Designing a minibinder against an Rrf2 family regulator

The target is an Rrf2 family transcriptional regulator from Lactobacillales, possibly a single domain of it.

Target sequence: MAFSVAFSQALEIVGYVNAKANAEHYDYLGIQKISEMLNIPVPSIKKISGVLKKTGILDSKTGINGGLRLARAPEAISVYDVFVAIEGTAPIFQVHTDINRQAFVNQAKIDRWLQAGTAVLGQAETAMLQVFKKTSIADLDRI

Starting binder: NNIESDFREILRAFFSFLRAIASGDLDGRRARDFLRRLERLFERALSSTSDEGVRALLREMMDWFLSMVQRHIRKNQ

Modelled complex:
């Protein structure tokens, strides 16, 4: 898969926290509530939110009134910020270039095939990442 | 529509569903309506491109969006 489950769940958590803040006035949204409403296990939310806190996307508070909130205004959080926090900067599609090229009779042909596949995936990744960079969490509320 | 517009529209649909969950405004029928609308958006986007890299990305996005919506439908049945 090009995307990890962690990235899609990070988008769910950030999107839900943002939507809840817009619909209700609250300081922090409890992790148990997030788990219940999104059907994401608490351990997964804790792991993902830990990464998002370290990268300045979410803020947290401990205790019975604690939970998660956006660390910055939704206008200041891009979808790209979430993507990089979870996935890093590695290519989204990785063509396995560790294929045993010596097992193929026509090694020049397999090299051209791998290069063509990498170029196609690179163009698609670039287009998607440009959308992510230009799209804030606030932009996604304007539907 | 170009492909950037399609990616953005899909993201907006994804967040629209999250807003419905957050507002408590989503029952099983409305979740199925969201699923049908999301499927139509993906079908349109897939039909508008022959680029296999773009199509692969769209299928990945479709899989996690549909999974999210279906989890909600199953929980509320």
């Amino acid at each position: 898969m090009a995307f990890s489950v962690a990235f899609s769940q990070a988008l769910e958590i950030v999107g839900y926290v943002n939507a809840k803040a817009n619909a209700e006035h609250y300081d922090y949204l409890g992790i148990q509530k997030i788990s219940e409403m999104l059907n994401i296990p608490v351990p997964s939310i804790k792991k993902i939110s830990g990464v998002l806190k370290k990268t300045g996307i979410l803020d947290s508070k401990t205790g019975i009134n604690g939970g998660l909130r956006l660390a910055r205004a939704p206008e200041a959080i891009s979808v790209y910020d979430v993507f990089v926090a979870i996935e890093g900067t590695a290519p989204i599609f990785q063509v396995h270039t560790d294929i045993n090229r010596q097992a193929f009779v026509n090694q020049a042909k397999i090299d051209r095939w791998l290069q063509a596949g990498t170029a196609v995936l690179g163009q698609a990744e670039t287009a998607m990442l440009q959308v992510f960079k230009k799209t804030s969490i606030a932009d996604l509320d304007r539907i | 529509n170009n492909i950037e517009s399609d990616f953005r529209e899909i993201l907006r649909a994804f967040f629209s569903f999250l807003r419905a969950i957050a507002s408590g405004d989503l029952d099983g029928r409305r979740a199925r309506d969201f699923l049908r609308r999301l499927e139509r958006l993906f079908e349109r986007a897939l039909s508008s491109t022959s680029d296999e890299g773009v199509r692969a990305l769209l299928r990945e996005m479709m899989d996690w969006f549909l999974s999210m919506v279906q989890r909600h439908i199953r929980k509320n049945q």

Every structure and every change in binding here is a prediction, not a measurement.

Take binder L57, which sits in helix 3 against the target's F3, F93, A124 and M128. Would L57I disrupt binding? No, predicted binding improves greatly, and this design becomes the incumbent, the best so far. Isoleucine keeps F93, A124 and M128 but lets go of F3, while binder F7 reaches target A127. The branched shape may suit this hydrophobic patch, though the contacts alone do not explain so large a gain.

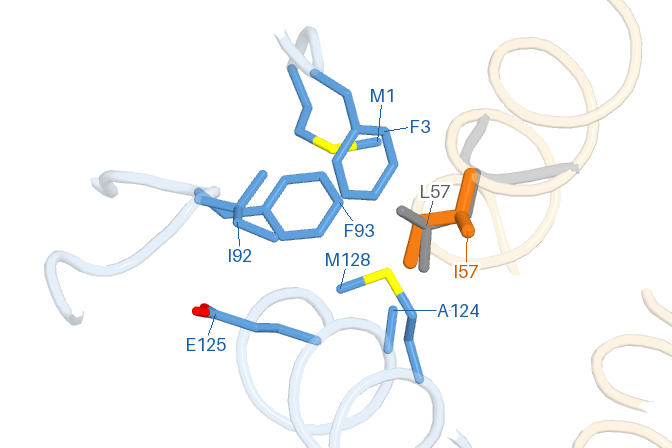
L57I among target F3, F93, A124 and M128, with the old side chain gray, the new one orange and target residues blue. Only one of the repeated predictions is pictured each time, with dashes for its possible hydrogen bonds; the text follows the consensus of the predictions, so the two can differ.

Binder E52, in helix 3, has no steady target contact. Suppose we claim that E52P impairs recognition. True? Not true; predicted recognition stays steady, and the incumbent remains. Proline only grazes target V120. It is probably tolerated because the start of a helix can accommodate its ring.

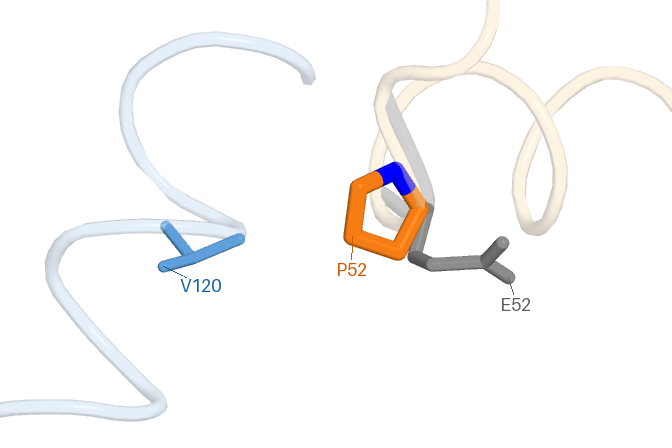
E52P beside target V120.

Binder E60, further along helix 3, lies against target A2 and F3. Is binding impaired by E60R? Yes, severely in the prediction, so the substitution is dropped. Arginine finds no steady partner, and several helix 1 contacts disappear too. The target's amino-terminal end may prefer an acidic neighbor to a long, positive one.

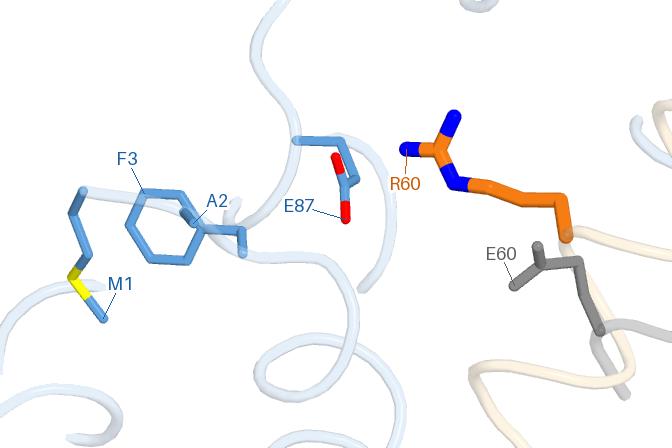
E60R near target M1, A2, F3 and E87.

In helix 1, binder R8 hydrogen-bonds to target T135, L18 rests on E12 and G15, and I21 meets Y16 and M37. After R8M+L18G+I21A, does binding go down? Yes, predicted binding falls sharply, and we keep the incumbent. No reliable bound arrangement emerges. Shrinking the hydrophobic side chains plausibly leaves gaps, and glycine can destabilize a helix, but no single substitution can be blamed.

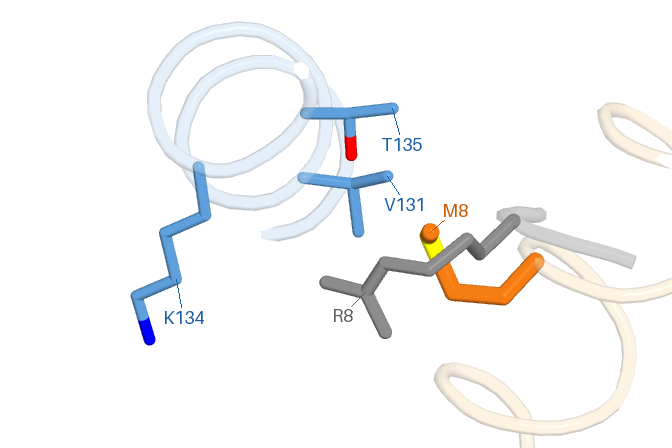
R8M near target V131, K134 and T135, with the variant laid onto the earlier design's pose.

Now consider binder I21 alone, with its contacts to target Y16 and M37. Would I21V disrupt binding? Yes, modelled binding suffers greatly, and isoleucine stays. Valine still touches Y16 but no longer reaches M37. It is only one carbon smaller, which suggests that reach matters here.

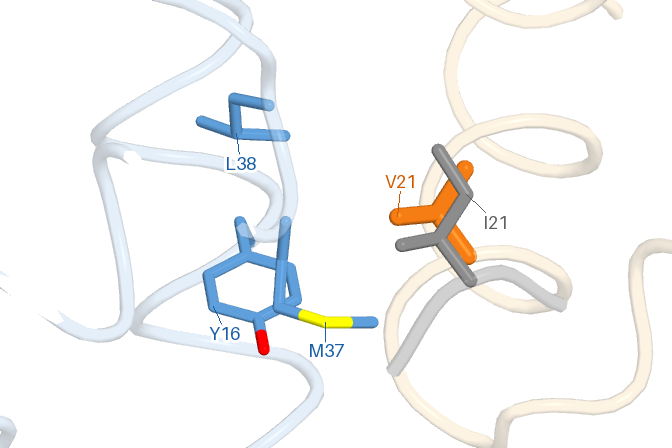
I21V near target Y16, M37 and L38.

Binder G24 and D51 lie in loops, the first without a steady partner and the second brushing target V120. W64, in helix 3, covers target F3, F7, S8 and L11. Is it true that G24E+D51N+W64L would impair recognition? Not true; predicted recognition improves, giving a new incumbent. E24 forms salt bridges with target K20 and K33 and leans on M37. N51 skims V120, Q123 and A124, while L64 meets F3, V5 and S8. Pairing an acid with the lysines is an attractive explanation, but the gain belongs to the combination.

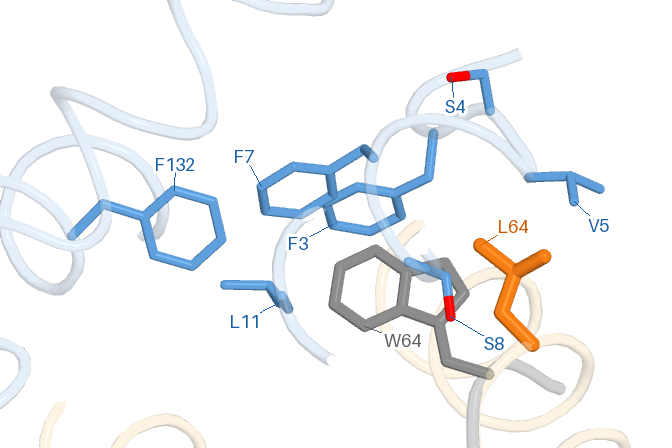
W64L among target F3, V5, F7, S8 and L11.

Binder F7, in helix 1, touches target M128 and V131. R12 touches L140 and hydrogen-bonds to the D139 backbone, and M61, in helix 3, touches F3. Is binding impaired by F7L+R12H+M61Q? Yes, the predicted loss is large, and the incumbent holds. Each new residue keeps its hydrophobic partners, but H12 lacks the hydrogen bond, and binder E60 loses its bond to the target A2 backbone. A smaller residue at 7 and a polar one at 61 could also contribute.

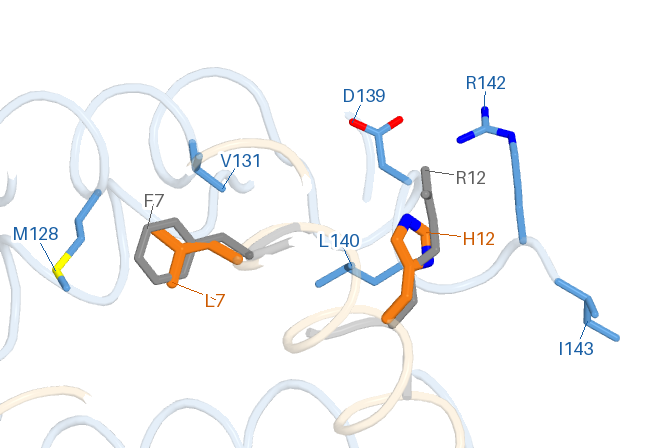
R12H and F7L near target M128, V131, D139 and L140.

Binder E4, early in helix 1, touches target V131 and forms a salt bridge with K134. Binder L11 meets F132 and L140, and M61 meets F3. With E4W+L11A+M61I, does binding decline? Yes, steeply in the model, so none is kept. W4 retains V131 without the salt bridge, A11 retains only L140, and I61 stays on F3. Binder E24 also loses its pairing with target K20. Lost charge pairs and a hollow beside F132 are both plausible causes.

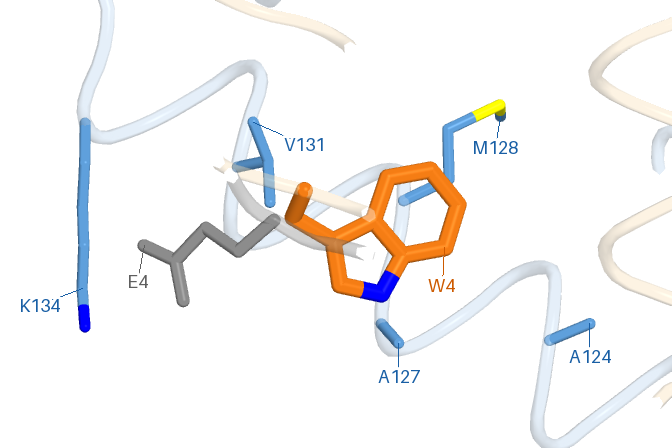
E4W near target M128, V131 and K134.

Binder L18 rests on target E12 and G15, while in helix 3, V54 touches A124 and M61 touches F3. Would L18I+V54M+M61L disrupt binding? No, computed binding is enhanced, and this becomes the incumbent. I18 adds target Y16, M54 and L61 keep their predecessors' partners, and binder E60 regains F3. All remain hydrophobic, so a closer fit seems likely, though we cannot say which substitution supplies it.

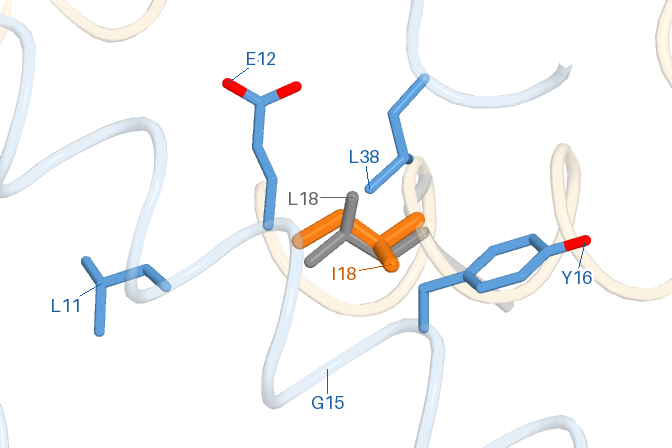
L18I beside target E12, G15 and Y16.

Late in helix 3, binder H72 lies against target L38. Someone says H72Q would impair recognition. True? Not true; recognition is predicted to stay about the same, and the incumbent stands. Both Q72 and binder R71 now hydrogen-bond to the L38 backbone. Near the interface edge, such bonds may do little more than replace bonds to water.

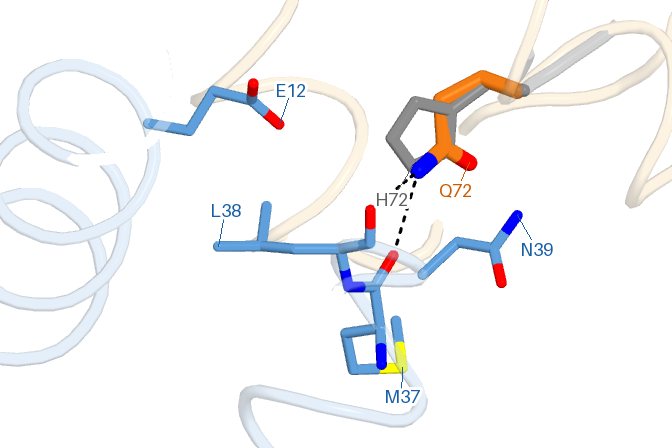
H72Q near target M37, L38 and N39.

Return to binder I18, on target E12, G15 and Y16. Is binding impaired by I18M? No, it is preserved in the prediction, and we stay with isoleucine. Methionine keeps E12 and G15 but gives up Y16, while binder L11 picks up target V79. This position apparently accepts more than one sizeable hydrophobic shape.

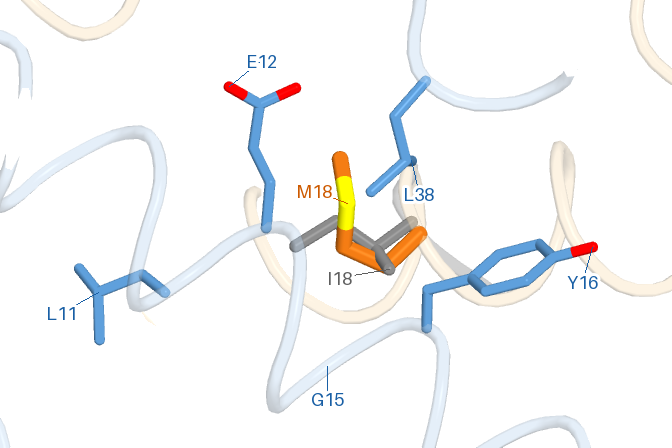
I18M beside target E12, G15 and Y16.

Binder L61 sits against the ring of target F3. After L61Q, does binding go down? Yes, predicted binding drops, and leucine stays. Glutamine still touches F3, although neighboring binder E60 no longer does. A polar amide is probably a poorer partner for this ring, and may have contributed to the earlier loss with F7L+R12H+M61Q.

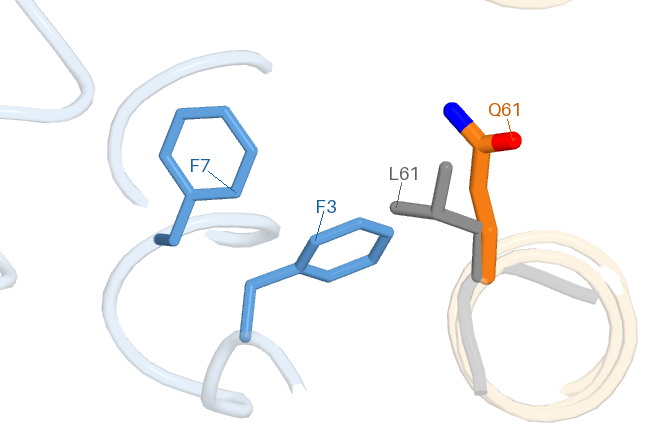
L61Q near target F3 and F7.

Binder R8 now just brushes target V131, K134 and T135. Binder L11 meets F132 and L140, and K75, ending helix 3, touches N39 and hydrogen-bonds to the E36 backbone. Would R8L+L11K+K75M disrupt binding? Yes, the model predicts severe disruption, and the incumbent is unchanged. The binder can no longer be placed with confidence. A charge facing F132 and L140 is the natural suspect, but that substitution is not isolated.

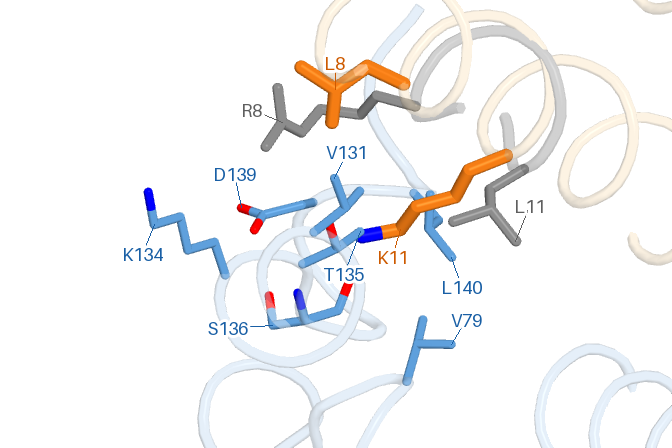
L11K and R8L near target V131, K134, T135 and L140, with the variant laid onto the earlier design's pose.

Along helix 1, binder E4 touches target V131, and F15 nestles among target L11, G15, I137 and L140. Binder A22 lies against Y16 and K20, its backbone hydrogen-bonding to the latter. Is it fair to say E4I+F15T+A22V would impair recognition? It is; predicted recognition is far poorer, and all are discarded. The complex has no dependable predicted arrangement. Threonine may leave the phenylalanine's pocket unfilled, and valine may crowd a close approach, but their effects cannot be separated.

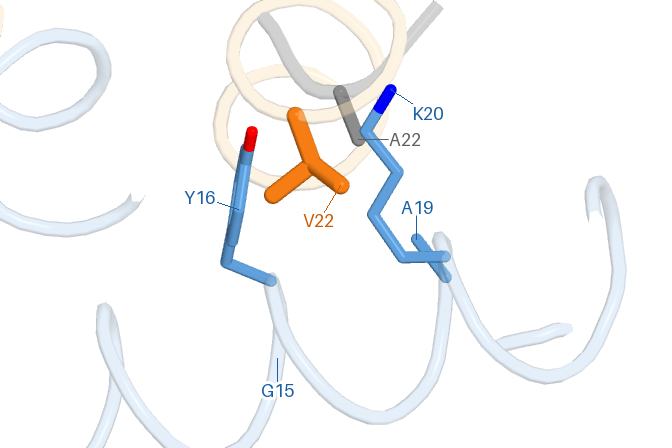
A22V near target Y16, A19 and K20, with the variant laid onto the earlier design's pose.

Binder R12 rests on target L140, loop residue D25 has no steady contact, and H72 meets L38. Is binding impaired by R12K+D25E+H72Q? No, modelled binding is essentially preserved, and the incumbent carries on. K12 only grazes D139 and L140, E25 remains unengaged, and Q72 hydrogen-bonds to the backbones of M37 and L38. Keeping the charges at 12 and 25 may explain the tolerance, and H72Q makes little difference alone.

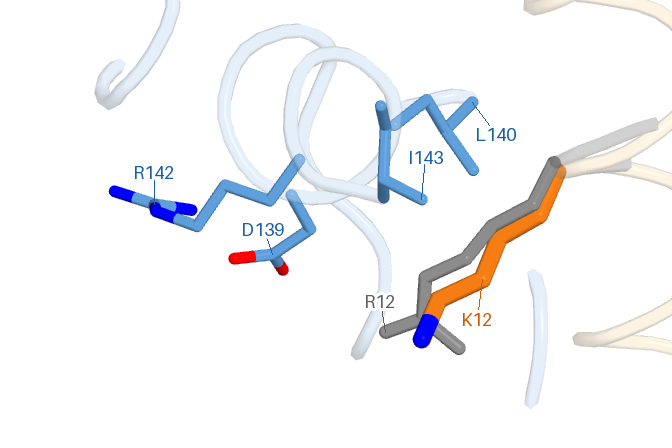
R12K near target D139, L140, R142 and I143.

Binder F7 touches target M128 and V131, I18 touches E12, G15 and Y16, and M68, in helix 3, also touches E12. Following F7Q+I18M+M68H, does binding fall? Yes, predicted binding falls, and the incumbent is retained. Q7 keeps the same partners, M18 loses Y16, and H68 adds a hydrogen bond to E12, while binder K75 loses its bond to E36. Since I18M alone is tolerated, suspicion rests on the more polar residues at 7 and 68.

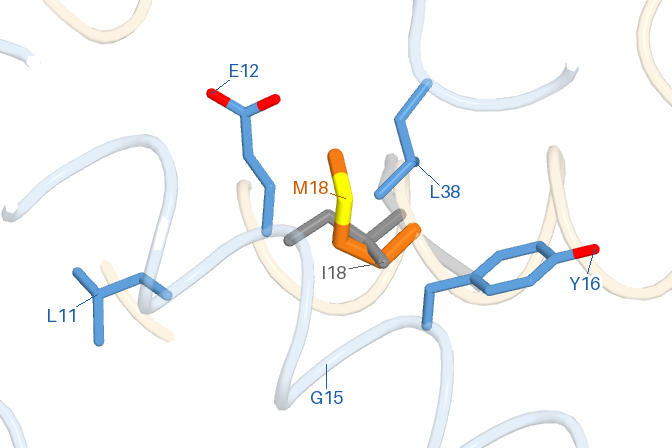
I18M beside target E12, G15 and Y16.

The best design overall carries L57I, G24E+D51N+W64L and L18I+V54M+M61L. It is predicted to bind far better than the start, with a confidently modelled interface.

Final binder: NNIESDFREILRAFFSFIRAIASEDLDGRRARDFLRRLERLFERALSSTSNEGMRAILRELMDLFLSMVQRHIRKNQ

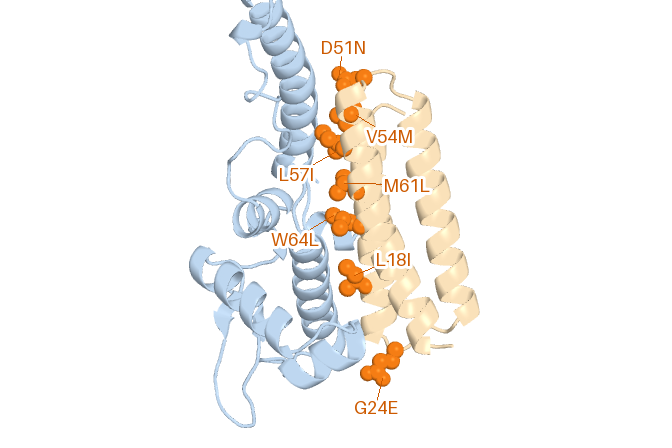
The whole final complex, with the target pale blue, the binder pale orange and side chains that differ from the start as orange spheres.

So what does this target want? The predictions favor a broad hydrophobic face built from helices 1 and 3. The clearest single-substitution evidence supports binder I57 against target F93, A124 and M128, I21 reaching Y16 and M37, L61 on F3, and E60 by the target's amino terminus. Position 18 accepts isoleucine or methionine.

With less certainty, because these changes come in groups, the predictions favor keeping binder F7 on target M128 and V131, L11 on F132 and L140, F15 in its hydrophobic pocket, and a small A22. The best design also pairs binder E24 with target K20 and K33, and places M54 on A124 and L64 by F3.

They argue against shortening binder residue 21, reversing the charge at 60, or putting polar side chains into the hydrophobic face. Extra hydrogen bonds around binder position 72 bring no clear predicted gain.